# Nanobody swaps against Campylobacter gp16

The target was the Mu-like prophage protein gp16 from Campylobacter.

Target sequence: MTKTDIEALKKDYIKLIQTLKTSKFPDDDSRYMYMQANFGKTSLKDMNIDELRTMLDFLGGRLWHRKKKNPNEKATKKQIIMMGEIWKEVARNKTGLALRNFVARVCKRSAPLHLEYLNKEEASTVIIALRRWKNAEQQRDI

Starting nanobody, numbered sequentially rather than by an antibody scheme: QVQLQESGGGLVQAGGSLRLSCAASGSNGTIDLMGWYRQAPGKQREFVAISLKLVLMYAGSVKGRFTISRDNAKNTVYLQMNSLEPEDTAVYYCNVQQGGKNYWGQGTQVTVSA

Predicted structure:
Amino acid sequence: MTKTDIEALKKDYIKLIQTLKTSKFPDDDSRYMYMQANFGKTSLKDMNIDELRTMLDFLGGRLWHRKKKNPNEKATKKQIIMMGEIWKEVARNKTGLALRNFVARVCKRSAPLHLEYLNKEEASTVIIALRRWKNAEQQRDI
Amino acid sequence: QVQLQESGGGLVQAGGSLRLSCAASGSNGTIDLMGWYRQAPGKQREFVAISLKLVLMYAGSVKGRFTISRDNAKNTVYLQMNSLEPEDTAVYYCNVQQGGKNYWGQGTQVTVSA
């Protein structure tokens, strides 16, 4: 998981704890004492993912993460942005047609009209190819 | 101001299924948290299922039998309740959090007969 993905997950966990805290804690002081005894911390923002999960289990909840592995799961916004940024750095012909032709060659199929219609695996493959091209261009800069 | 309209409650025999719906109106943008709580006679209100952006959370007593889902385009949350037991008898309340504020529905009665 990236640092940004961990931060987003922690934000959801903290919101769950704030929503459910009264199920076990009659007041904030009892919650702070629990957190200090078990994790040595008094701020939810200082807790790591595993500590937050432990606290949610204590609150009587059973977590279910949204499924990540869908064969048709679309490329992330980060992947789309990264493809565009590297493309601008390495391509002489920066047209959308040129980009789609590159994507079609890399993915070995006709490219979709928009990059956001690639799945996560396809986007990863394109990013790897673009990073290799960028590295080769940087070595040839003279 | 968010307004909530629940539907889908009723009487069902043990082992049966019900699907609850809760439509949110008057919201200003994306709703962060949508969930379901229940309150049996003489008991405190307890959470049943909560849906956030990345995670779902279920009370241990309903995990595997109940499924929360949402349709963000309609700002509607659902609770699919399968393998119902008499202990599931309660008033079920929709809950929404937006902008740090909690909103509650009026509740819908679910009664599970033996």
């Amino acid at each position: 998981m990236t640092k940004t993905d961990i931060e987003a997950l922690k934000k959801d966990y903290i919101k769950l704890i704030q929503t459910l805290k009264t199920s076990k804690f009659p007041d904030d002081d009892s919650r702070y004492m629990y957190m200090q005894a078990n994790f040595g911390k008094t701020s939810l923002k200082d807790m790591n993912i595993d500590e937050l999960r432990t606290m949610l289990d204590f609150l009587g909840g059973r977590l279910w993460h949204r499924k990540k592995k869908n064969p048709n799961e679309k490329a992330t916004k980060k992947q789309i942005i990264m493809m565009g940024e590297i493309w601008k750095e390495v391509a002489r012909n920066k047209t959308g047609l040129a980009l789609r032709n590159f994507v079609a060659r890399v993915c070995k199929r006709s490219a979709p009209l928009h990059l956001e219609y690639l799945n996560k695996e396809e986007a990863s493959t394109v990013i790897i190819a673009l990073r290799r091209w960028k590295n080769a261009e940087q070595q040839r800069d003279i | 101001q968010v307004q909530l309209q629940e539907s889908g409650g009723g009487l069902v025999q043990a082992g049966g299924s019900l699907r609850l719906s809760c439509a949110a109106s008057g919201s200003n943008g994306t709703i962060d948290l949508m969930g379901w709580y229940r309150q049996a006679p003489g008991k405190q209100r307890e959470f049943v299922a909560i849906s956030l952006k990345l995670v779902l959370m279920y009370a241990g007593s309903v995990k595997g039998r109940f499924t929360i889902s949402r349709d963000n385009a309609k700002n509607t949350v659902y609770l699919q309740m399968n393998s119902l037991e008499p202990e599931d008898t309660a008033v079920y309340y929709c809950n929404v959090q937006q902008g740090g504020k909690n909103y509650w529905g009026q509740g819908t009665q679910v009664t599970v007969s033996a």

All structures and judgments of binding here came from computation, and none from experiment.

## The CDR loops and the target helix

The first mutant was D32->N/L33->D/Q97->Y. In CDR1, D32 formed a salt bridge with target K15 and L33 lay against target K15 and T19, while Q97 in CDR3 hydrogen-bonded to that threonine. The mutant was far inferior by the score and had no reliable pose, so no single swap could be blamed. The starting design remained the parent.

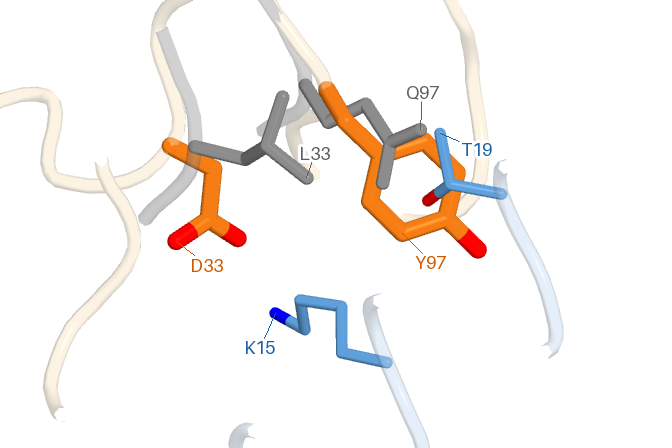
L33->D and Q97->Y overlaid on the parent's pose near target K15 and T19, with old side chains gray, new ones orange and target residues blue. In every panel, a dashed line is a polar contact in that particular model; the text follows the consensus of the predictions, so the two can differ.

A59->L enlarged a CDR2 residue that only grazed target G60. The prediction was essentially unchanged, and A59 stayed. Leucine made the same marginal contact, suggesting that extra bulk had little to fill there.

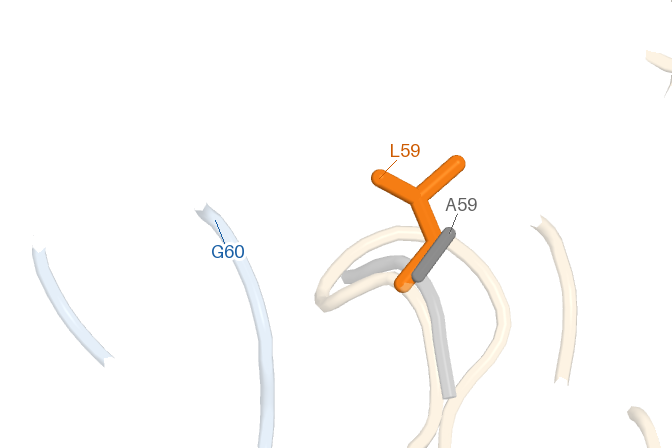
A59->L beside target G60.

K53->N replaced a CDR2 lysine whose backbone hydrogen-bonded to target D12 and R66. This mutant came out ahead in the prediction and became the parent. N53 rested against target D12 and hydrogen-bonded to it, which perhaps outweighed losses elsewhere, including binder D32's salt bridge.

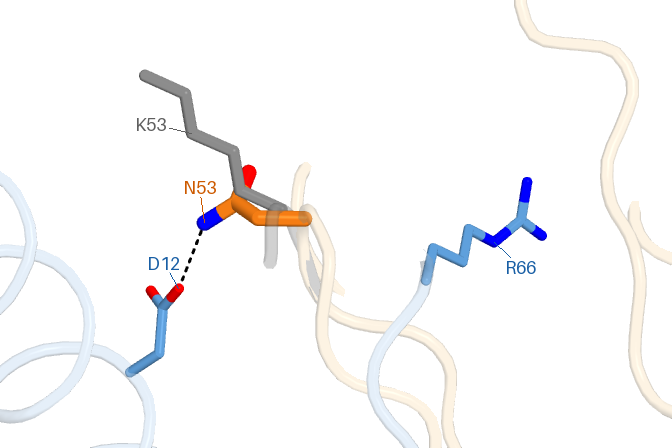
K53->N with target D12 and R66.

## CDR2 along the target strand

L52->E/L56->V/Y58->F altered three CDR2 residues. L52 sat against target D12, K15 and L16, while binder L56 and Y58 paired backbones with target W64 and R62, respectively. The combination was computed to be highly unfavorable, with no dependable pose. Glutamate beside target D12 may have been repelled, though that swap was not isolated.

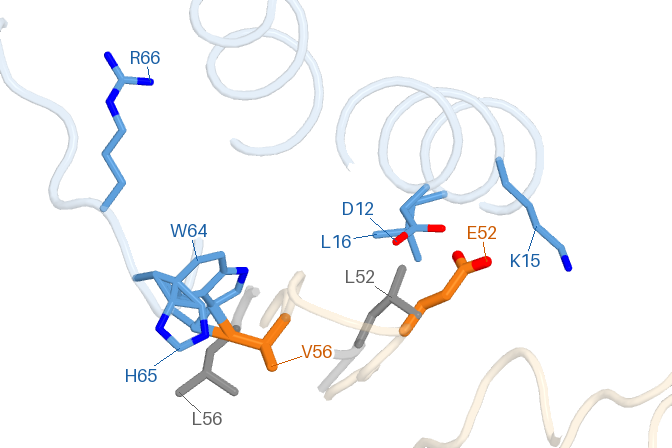
L52->E and L56->V near target D12, K15, L16, W64 and R66.

L56->E changed only the binder leucine that paired with target W64 and leaned on target W64 and R66. It was inferior by the score. E56 found no stable contact, and binder N53 lost its hold on target D12, so the loop apparently accommodated glutamate poorly in this parent.

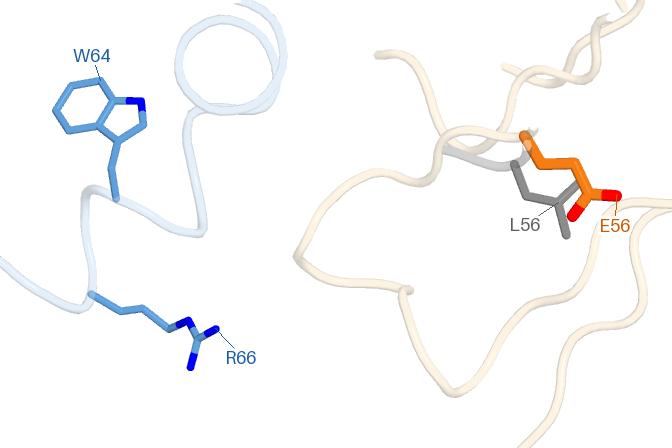
L56->E beside target W64 and R66.

In S51->E/N53->R/L56->F, the old serine skimmed target R66, the asparagine bonded to target D12, and the leucine lay on target W64 and R66. The mutant came out behind in the prediction. E51 gained a salt bridge to target R66, but R53 bonded only through its backbone, and F56 kept the strand pairing without packing against target W64. Those losses may have outweighed the new charge pair.

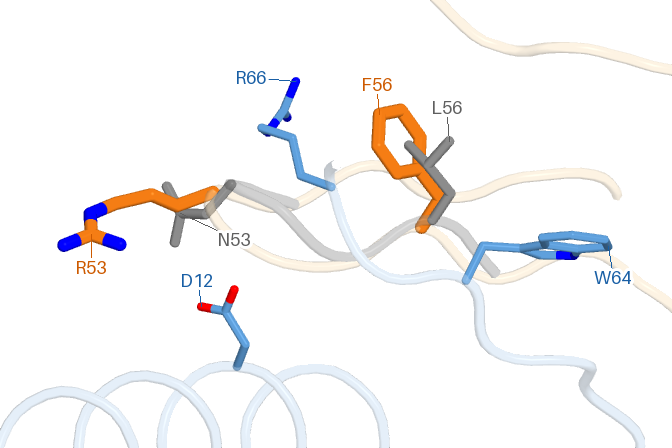
N53->R and L56->F with target D12, W64 and R66.

## The nonpolar surface between helix and strand

L33->V/V55->L changed a CDR1 contact with target K15 and a CDR2 valine nestled against target Y13, L16 and H65. By the score, it was far inferior. V33 still met target K15, and L55 reached target D12, Y13, L16 and L63. However, binder I50 and M57 both came off target L16, hinting that the leucine displaced its neighbors.

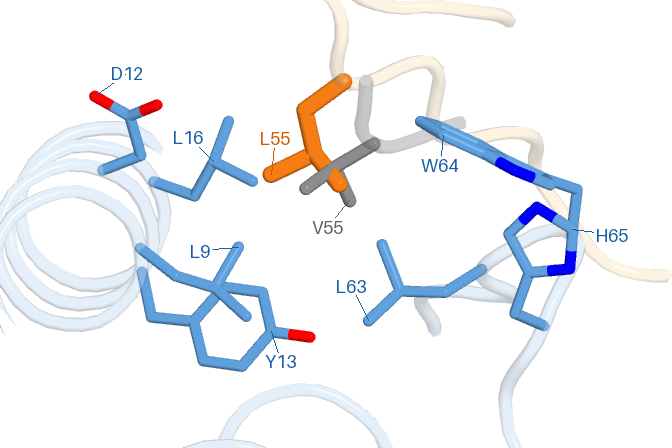
V55->L among target D12, Y13, L16 and L63.

L52->F/L54->F introduced two rings. L52 had touched target D12, K15 and L16, while L54 paired backbones with target R66 and touched target K68. The pair fell far behind in the prediction. Both rings kept those contacts except the one with target K68, but binder F47 left target G60 and binder I50 left target L16. The added bulk probably disturbed nearby packing.

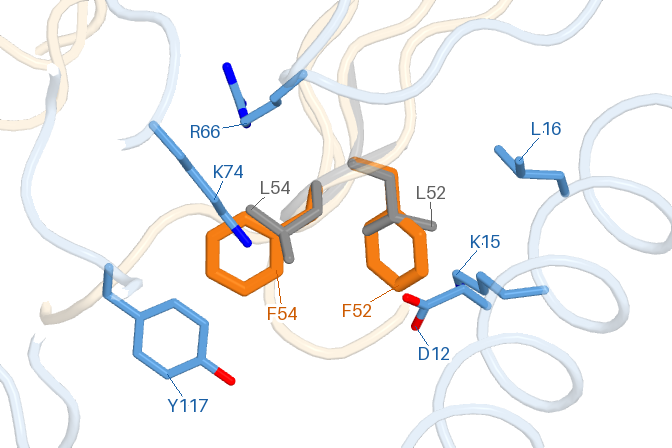
L52->F and L54->F near target D12, K15, L16 and R66, with the parent overlaid on the new pose.

D32->G/L54->I removed an aspartate that now only brushed target K15 and reshaped the leucine by target R66 and K68. It tied roughly with the parent by the score and was not kept. G32 had no persistent contact, and I54 traded its predecessor's contacts for target L9, possibly an even exchange.

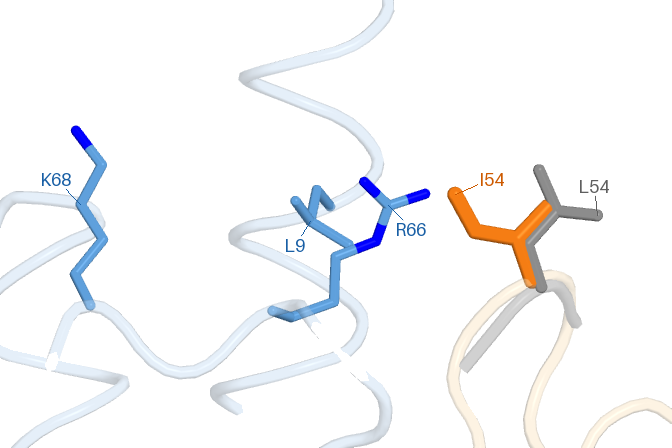
L54->I with target L9, R66 and K68.

Next came V55->I/M57->Y. V55 contacted target Y13, L16 and H65, and M57 covered target L16, L20, G61 and L63. Computed to be favorable, this mutant became the parent. I55 settled against target L9, D12 and Y13. Y57 retained methionine's partners, added target L56 and R62, and hydrogen-bonded to the backbone of target L56 and G61. Binder G60 also paired with target G60. A ring with a polar tip plausibly suited this leucine-rich patch edged by backbone groups, although the two swaps were not separated.

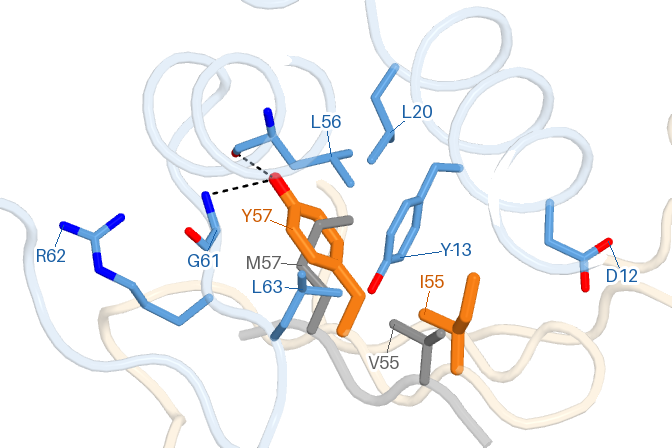
V55->I and M57->Y with target D12, Y13, L20, L56 and G61.

L52->E/Y57->M/Q97->Y replaced the leucine on target D12, K15 and L16, the tyrosine in the leucine-rich patch, and the glutamine bonded to target T19. The prediction put it far behind and yielded no trustworthy pose. Both mutants carrying E52 had now behaved this way, consistent with a cost for placing acid beside target D12.

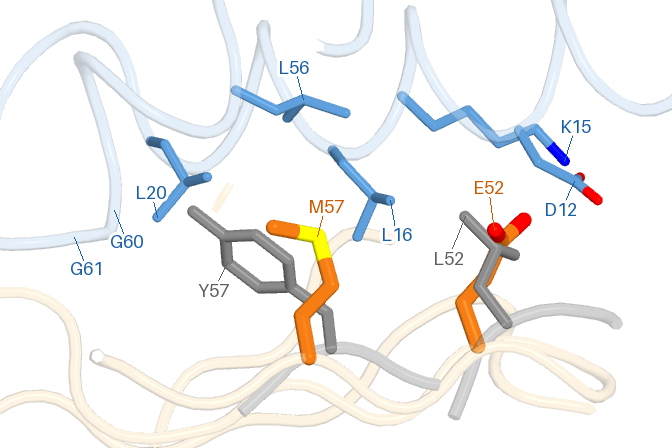
L52->E and Y57->M near target D12, K15, L16, L20 and G61.

L52->V/L56->P/Y57->V changed the same helix-facing leucine and the same tyrosine, plus the binder residue paired with target W64. It was computed to be strongly unfavorable. V52 kept its partners, but P56 lost the backbone bond and V57 reached only target L16, G61 and L63. Proline lacks an amide hydrogen, so broken strand pairing likely compounded the loss of the ring.

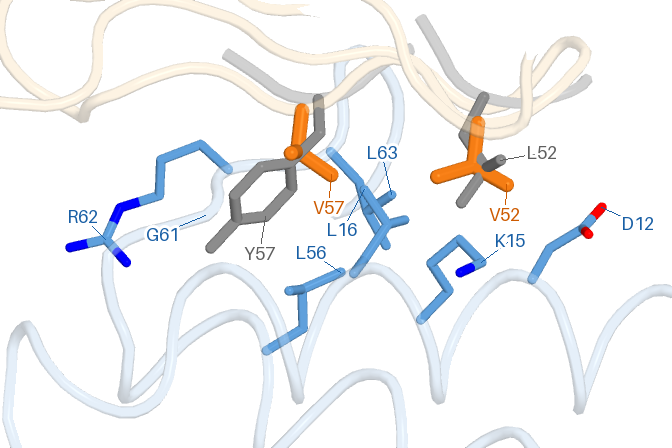
L52->V and Y57->V with target D12, K15, L16, G61 and L63.

## Around target D12 and R66

N53->K restored lysine where asparagine touched and hydrogen-bonded to target D12. The reversion proved inferior by the score. K53 made a salt bridge with that aspartate and still packed against it, so the contacts did not explain the decline.

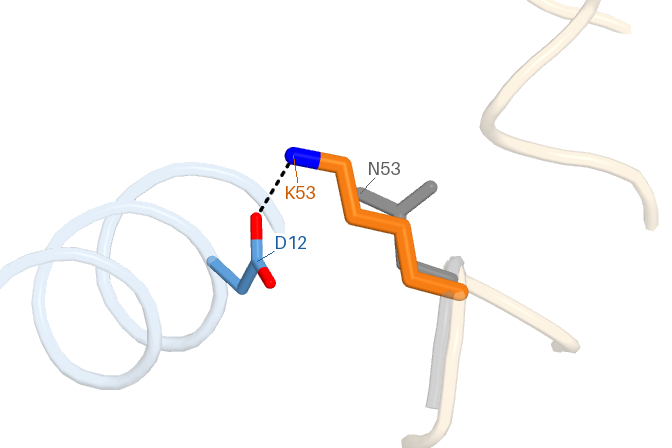
N53->K at target D12, with the parent overlaid on the new pose.

In T30->S/N53->K/L56->E, the CDR1 threonine had no lasting target contact, N53 engaged target D12, and binder L56 paired with target W64. The mutant was superior by the score and became the parent. S30 made no lasting contact either, while the K53 backbone bonded to target D12 and R66. E56 kept the strand pairing, lay against target W64 and formed a salt bridge with target R66. Since K53 and E56 had each come out behind alone in earlier parents, any benefit probably depended on the surrounding loop sequence.

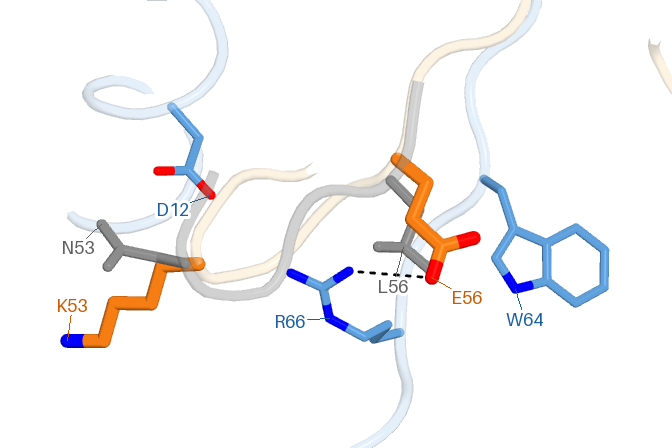
N53->K and L56->E with target D12, W64 and R66.

## CDR2 against the target's leucines

I50->V/K53->Y/Y57->F altered an isoleucine on target L16 and L20, the lysine linking target D12 and R66, and the tyrosine bonded to target L56 and G61. It came out far behind in the prediction. The pose shifted, and although V50 kept its partners, Y53 lost target D12 and F57 lost target L16 and both hydrogen bonds. The missing hydroxyl was one plausible cause.

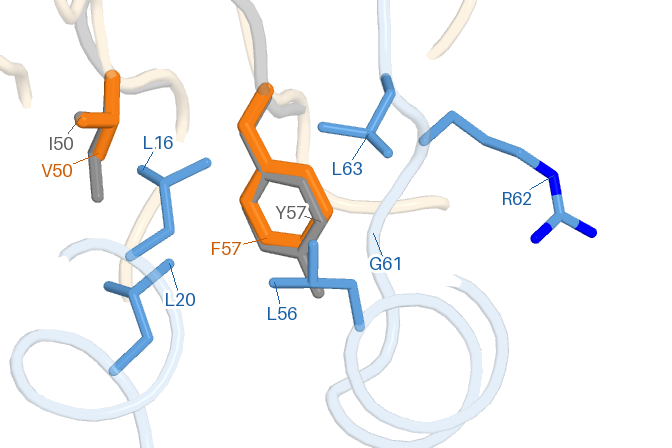
I50->V and Y57->F near target L16, L20, L56 and G61, with the parent overlaid on the new pose.

L54->I/I55->V followed. L54 touched target A8 and L9 and made backbone bonds to target D12 and R66, while I55 contacted target D12, Y13, L63 and H65. The pair was computed to be unfavorable. All those contacts survived, though binder D32 left target K15, so the cause was unclear. Valine may have filled the space less fully.

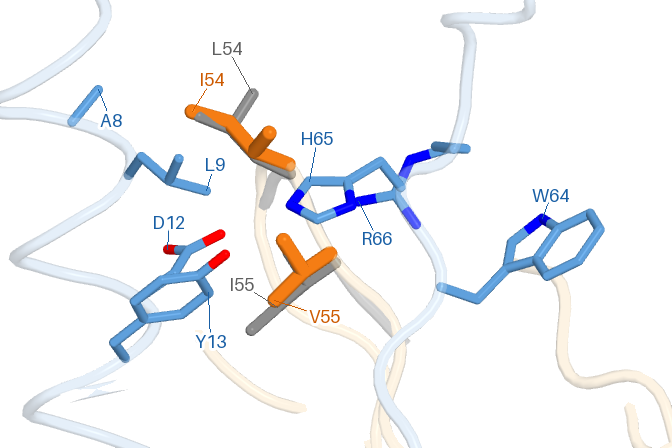
L54->I and I55->V with target A8, L9, D12, Y13 and H65.

K53->T/Y57->F again changed the lysine bonded to target D12 and R66 and the tyrosine bonded to target L56 and G61. The result was far inferior by the score. F57 preserved every packing partner but neither hydrogen bond, again suggesting a role for the hydroxyl. T53 may have contributed, since it lost the bond to target R66 and binder E56 lost its salt bridge.

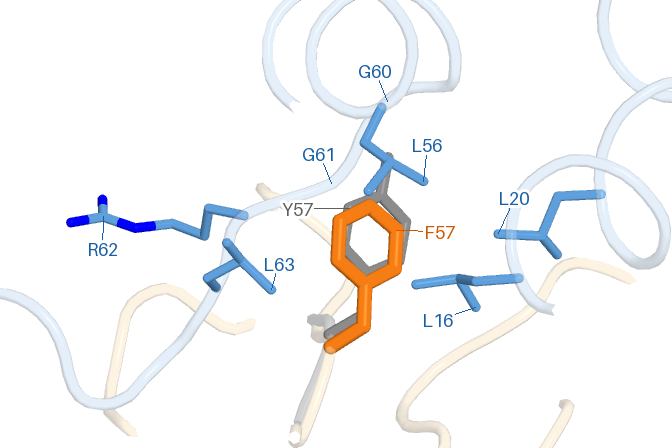
Y57->F among target L16, L20, L56, G61 and L63.

Y57->I was a lone swap of the tyrosine spanning target L16, L20, L56 and G61 through L63. It was computed to be highly unfavorable. I57 touched only target L56, G61 and L63, without hydrogen bonds, and binder S51, L52 and K53 also lost hydrogen bonds. Tyrosine therefore appeared to help seat the wider loop.

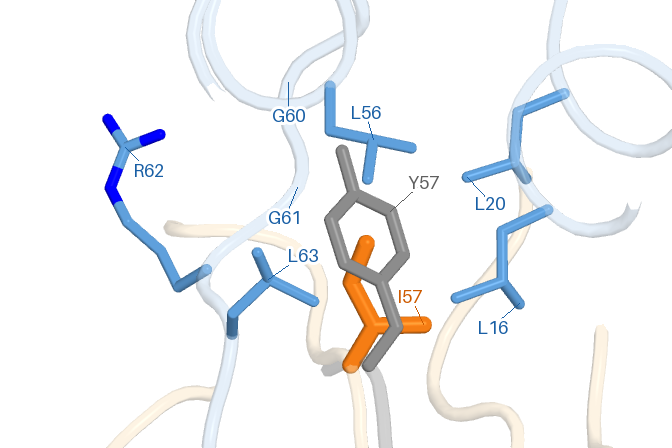
Y57->I among target L16, L20, L56, G61 and L63.

## The whole interface

The best design carried T30->S/V55->I/L56->E/M57->Y, with position 53 back at lysine. It was far superior to the start by the score, and its interface was predicted with confidence.

Final nanobody: QVQLQESGGGLVQAGGSLRLSCAASGSNGSIDLMGWYRQAPGKQREFVAISLKLIEYYAGSVKGRFTISRDNAKNTVYLQMNSLEPEDTAVYYCNVQQGGKNYWGQGTQVTVSA

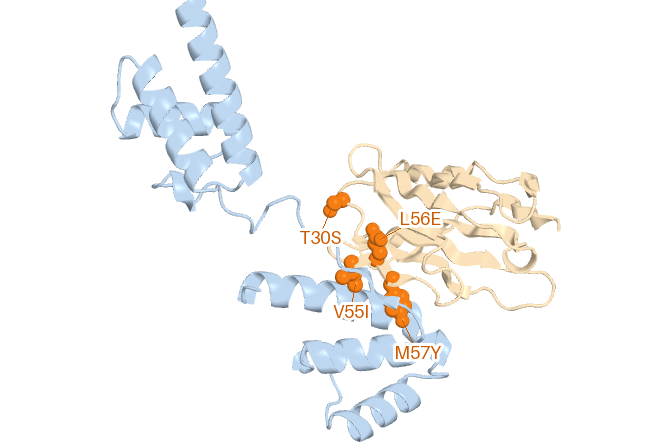
The final complex, with the target pale blue, the binder pale orange and side chains differing from the start as orange spheres.

The predictions favored a binder whose CDR2 paired with the target backbone through positions 54, 56 and 58 while covering the adjacent helix with nonpolar side chains. The clearest preference was tyrosine at 57, offering a ring to the target's leucines and a hydroxyl to its backbone. Binder I50, L52, L54 and I55 supplied medium-sized aliphatic packing, with L33 and Q97 meeting target T19. Glutamate at 56 suited target R66 in a loop that also held K53, I55 and Y57.

The predictions disfavored mutants that replaced Y57, put acid at 52, proline at 56 or leucine at 55, or placed rings at both 52 and 54. Most of those swaps were tested in combination, so their individual costs remained uncertain.